# Nanobody substitutions against a type I restriction enzyme R protein domain

The target is a type I restriction enzyme R protein N-terminal domain-containing protein from Bacillota.

Target sequence: MSVLRNFEYYKEEIELALIQNAGVEIELYSIVASMIRESQNTSPLSIRDVSARRKSDISMKFYGQAGFPDFVVLAREKDSNAKLYGCIEVKMPTVSLDGNDEQLNGHIQSFKKVLYTNGIRWIFFENDIKNVLFDIELGDINKSQILWKSQKYWDDLLRCMDQIKWDL

Starting nanobody, numbered sequentially rather than by an antibody scheme: EVQLLESGGGEVQPGGSLRLSCAASGFFFPGFAMSWYRQAPGKQREWVSHIESYGSTSYAESVKGRFTISRDNAKNTLYLQMSSLRAEDTAVYYCARLRPRLGPRGLVWGQGTLVTVKP

All structures and outcomes here are computed predictions, with nothing measured in the lab.

## Step 1: Y54R

Binder Y54, in CDR2, rests against target K152, Y153 and D156 and hydrogen-bonds to D156. In terms of predicted binding, Y54R is an improvement over the start, and this variant becomes the working design.

The arginine keeps the K152 and Y153 contacts. CDR3 also shifts, gaining contacts through binder P100 and L102 while losing others, so the cause of the gain is unclear.

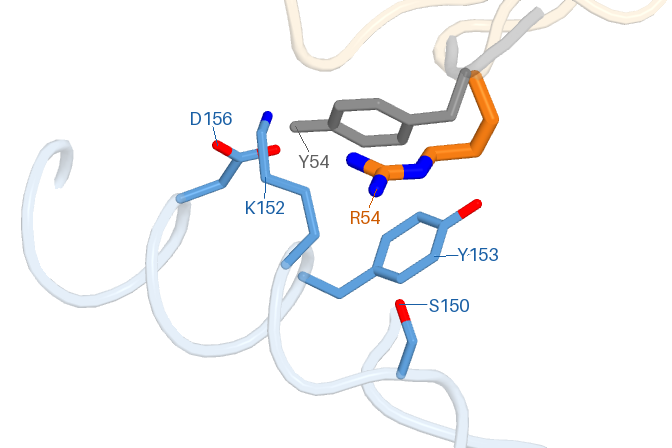
Y54R beside target K152, Y153 and D156, with the old side chain gray, the new one orange and target residues blue. Throughout, dashed lines are the polar contacts of just the one model drawn; the text counts only contacts that most of the models share.

## Step 2: R101F

Binder R101, in CDR3, touches target D98 and forms salt bridges with E137 and D140. In the R101F variant, predicted binding is far weaker than in the working design.

No reliable pose emerges. Phenylalanine is probably a poor partner for this acidic patch, and R101 stays.

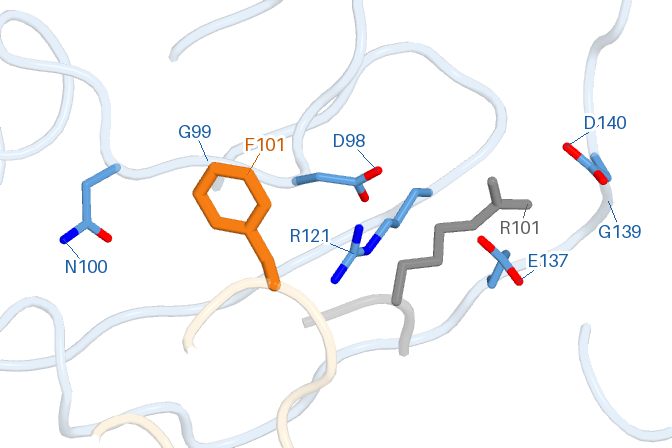
R101F laid onto the earlier pose, near target D98, E137 and D140.

## Step 3: G31A + L102G

Binder G31, in CDR1, grazes target D135 and I136, while L102, in CDR3, lies against target D98. Introduced into the working design, G31A + L102G produces a large predicted loss in binding.

The variant cannot be placed with confidence and is dropped. Crowding at 31 or a looser CDR3 could be responsible, but the pair does not separate them.

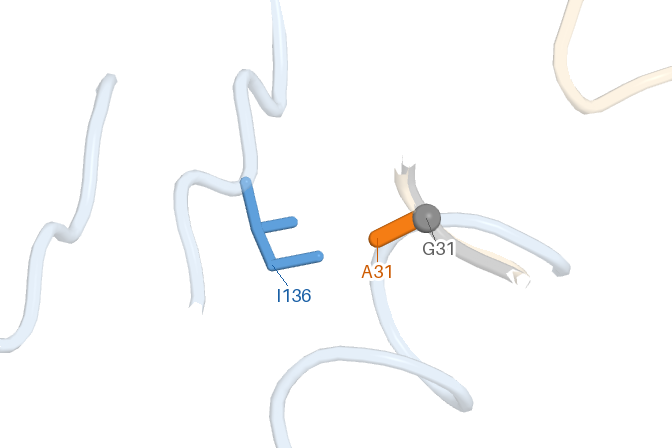
G31A laid onto the earlier pose, near target I136.

## Step 4: L102R

This substitution changes only binder L102, the CDR3 neighbor of target D98. With L102R in place, binding is predicted to be far weaker than for the working design.

The pose is uncertain. Although a positive charge might seem suited to aspartate, leucine's shape or nonpolar character may matter more, and it is retained.

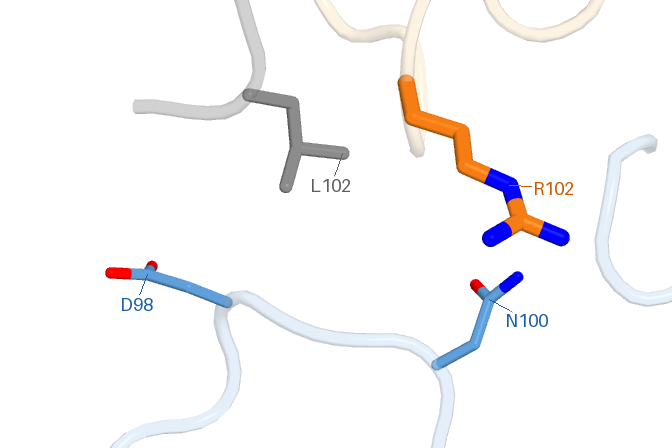
L102R laid onto the earlier pose, near target D98 and N100.

## Step 5: P30F + L107A

Neither binder P30, in CDR1, nor L107, in CDR3, touches the target consistently. In terms of predicted binding, P30F + L107A is a large improvement, and both substitutions join the working design.

F30 settles against target helix residues D156, R159 and C160. Nearby, binder F28 leaves target D156 and gains contacts with L133, F134 and Q163. Binder A107 still has no steady partner. The new ring is the likelier cause, though neither substitution is tested alone here.

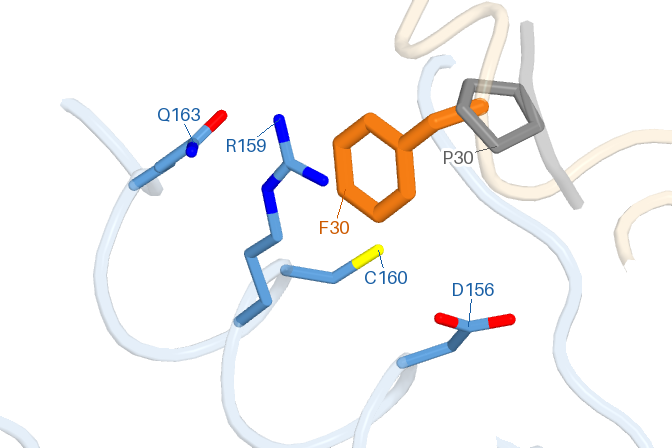
P30F beside target D156, R159, C160 and Q163.

## Step 6: S53I

Binder S53, in CDR2, only brushes target Y153 and D156. In the S53I variant, modelled binding is far weaker than in the working design, so serine stays.

Isoleucine makes only marginal contact with target I136 and D156, which does little to explain the loss. A branched, nonpolar side chain may fit badly beside the aspartate.

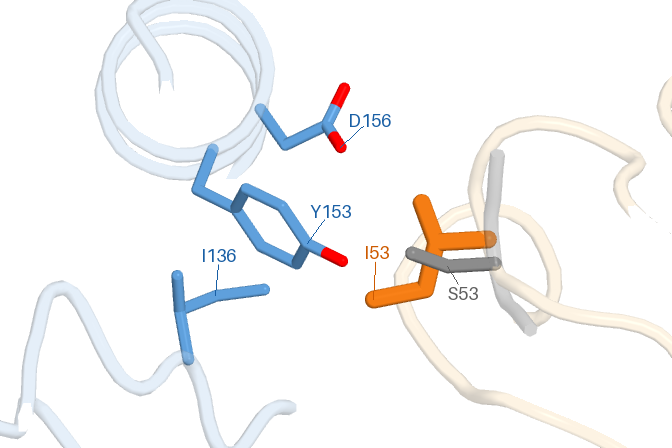
S53I beside target I136, Y153 and D156.

## Step 7: R101G

Binder R101 reaches from CDR3 to target D98, E137 and D140, pairing its charge with the last two. Introduced into the working design, R101G produces a predicted loss in binding and is set aside.

Glycine keeps just a faint contact with target D98. The missing salt bridges are the likely cost.

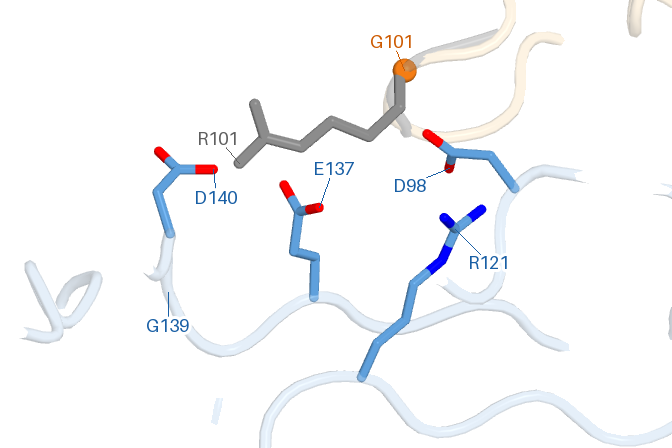
R101G beside target D98, E137 and D140.

## Step 8: F28E + S53R

Binder F28, in CDR1, shares a backbone hydrogen bond with target L133 and contacts L133, F134, C160 and Q163. Binder S53 skims target Y153 and D156. With F28E + S53R in place, expected binding is far weaker than for the working design.

There is no dependable pose, and neither is kept. Charge on a largely nonpolar patch and bulk at 53 are both plausible causes.

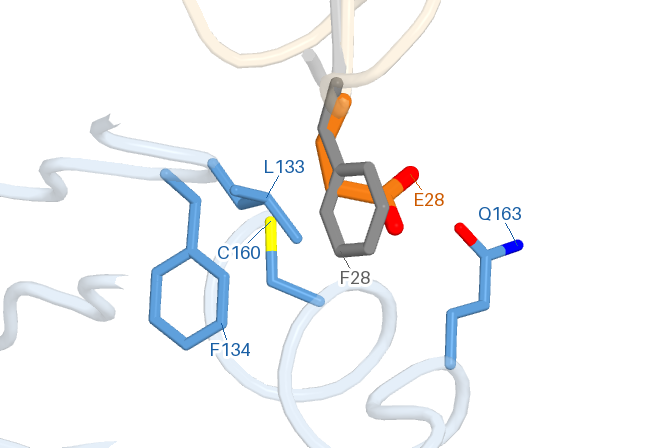
F28E beside target L133, F134, C160 and Q163.

## Step 9: G31F

Binder G31 sits in CDR1, just within reach of target D135 and I136. In terms of computed binding, G31F is a long step backward from the working design.

F31 lies on target D156, R159 and C160, while binder F30 loses target C160 and binder F32 loses target D135. The added ring appears to compete with F30 for one surface, and glycine remains.

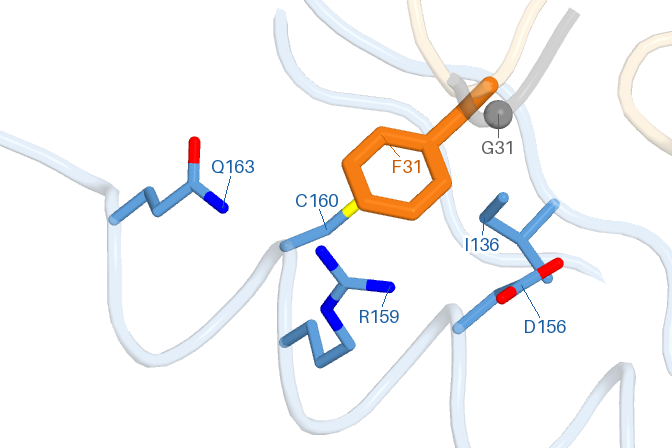
G31F beside target I136, D156, R159 and C160.

## Step 10: P100Y

Binder P100, in CDR3, touches target D135 and E137 and makes a backbone hydrogen bond to R121. In the P100Y variant, predicted binding is far weaker than in the working design.

The variant has no well-defined placement. Proline, which stays, may hold the loop in the shape its neighbors need.

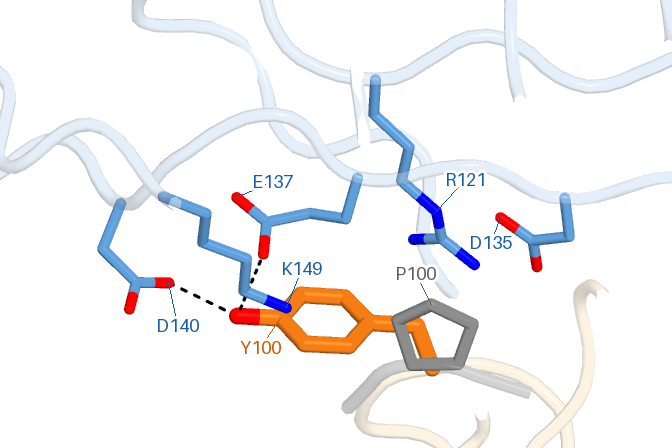
P100Y laid onto the earlier pose, near target R121, D135 and E137.

## Step 11: R99I

Binder R99, in CDR3, contacts target V132 and forms a salt bridge with D135, but lies near the target's positive R121. Introduced into the working design, R99I produces a large predicted loss in binding.

The pose is unresolved. The salt bridge and arginine's reach probably outweigh any repulsion, and R99 is kept.

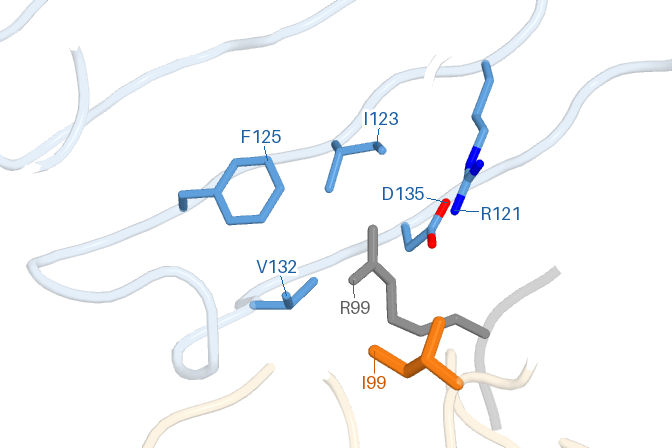
R99I laid onto the earlier pose, near target R121, V132 and D135.

## Step 12: F30D

Binder F30, in CDR1, covers target D156, R159 and C160. With F30D in place, modelled binding is weaker than for the working design, so F30 stays.

Aspartate forms a salt bridge with target R159, but the ring's packing disappears, as does a backbone hydrogen bond from binder V2 to target N131. Covering this helix seems worth more than pairing with one of its charges.

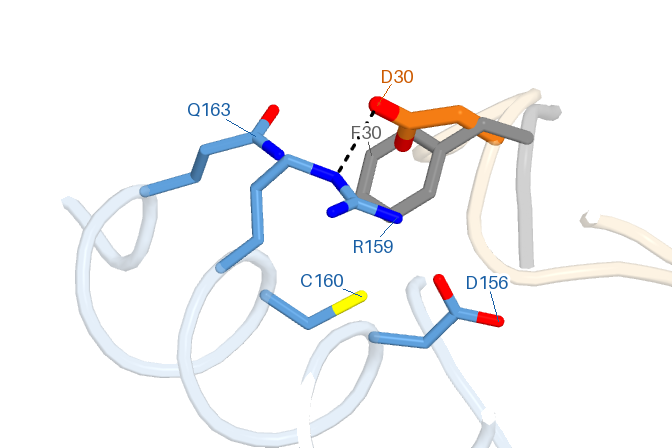
F30D beside target D156, R159 and C160.

## Step 13: R54D

Binder R54, in CDR2, now touches target K152 and forms a salt bridge with D156. In terms of predicted binding, R54D is an improvement over the working design and is carried forward.

D54 only grazes target K152 and Y153, so direct contacts do not explain the gain. A negative charge may suit the nearby lysine, but arginine also outranks tyrosine, which argues against a simple charge rule.

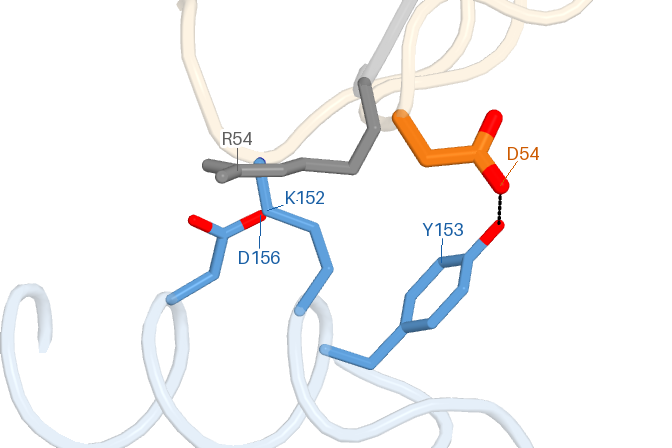
R54D beside target K152, Y153 and D156.

## Step 14: R97V + R101Y

In CDR3, binder R97 hydrogen-bonds to the backbone of target V132, and binder R101 pairs with target E137 and D140. In the R97V + R101Y variant, computed binding is far weaker than in the working design.

V97 has no steady contact. Y101 spreads over a different patch, including target L97, L104, I123 and F125. That packing apparently cannot replace the lost polar bonds, though each substitution's share is unknown. Neither is kept.

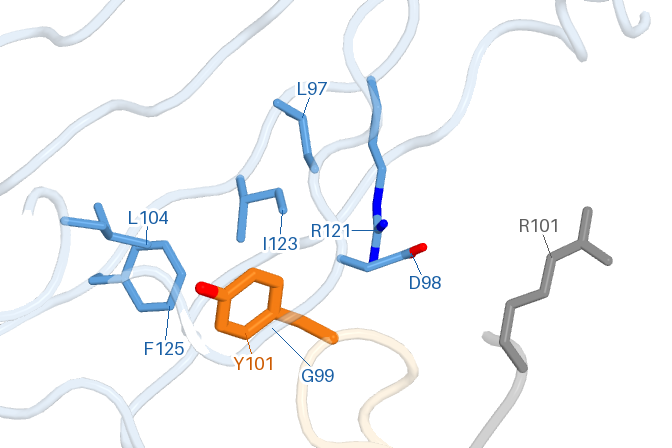
R101Y near target L97, L104, I123 and F125, with the old binder laid onto the new pose.

## Step 15: R97F + P100N

Binder R97 and P100 tie CDR3 to target V132 and R121, respectively, through hydrogen bonds. With R97F + P100N in place, predicted binding is far weaker than for the working design.

No trustworthy pose results, and the pair is dropped. Losing arginine's hydrogen bond, proline's rigidity or both could account for this.

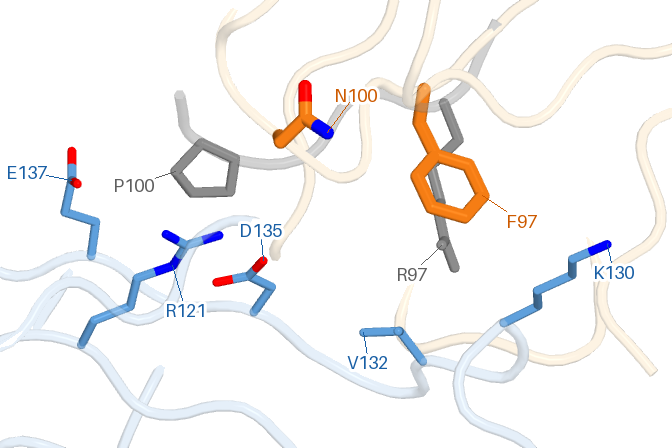
R97F + P100N laid onto the earlier pose, near target R121, V132, D135 and E137.

## Final design: P30F + Y54D + L107A

The best design of the series is predicted to bind far better than the start, and its interface is modelled with confidence.

Final sequence: EVQLLESGGGEVQPGGSLRLSCAASGFFFFGFAMSWYRQAPGKQREWVSHIESDGSTSYAESVKGRFTISRDNAKNTLYLQMSSLRAEDTAVYYCARLRPRLGPRGAVWGQGTLVTVKP

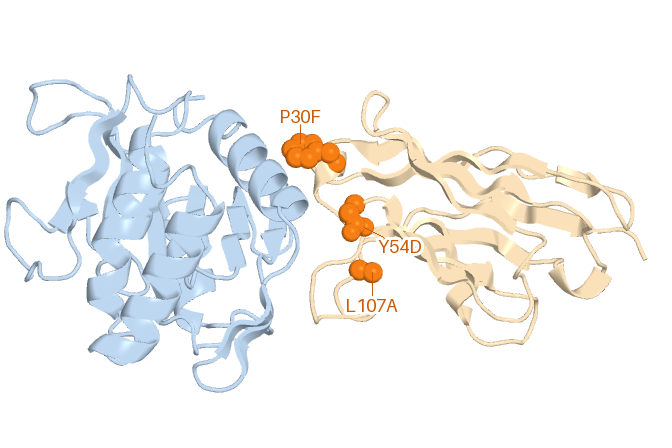
The final complex, with the target pale blue, the binder pale orange and the side chains changed by P30F + Y54D + L107A as orange spheres.

## What this target wants from a binder

The predictions favor an aromatic CDR1. Binder F27, F28 and F32 cover target strand residues L133 to D135, while binder F28 and F30 reach the helix around target C160. Aspartate at binder position 30 and another ring in place of G31 are both disfavored.

In CDR3, they favor three arginines: R97 for the backbone of target V132, R99 for target D135, and R101 for target E137 and D140. The evidence for R97 comes only from paired substitutions. Every variant that trades one of these for a nonpolar or aromatic residue ranks lower, as does every variant replacing binder P100 or L102.

In CDR2, they favor small polar side chains: serine at 53, which makes a backbone hydrogen bond to target K152 in the final model, and aspartate at 54, although it makes little direct contact. Bulky side chains at 53 are best avoided.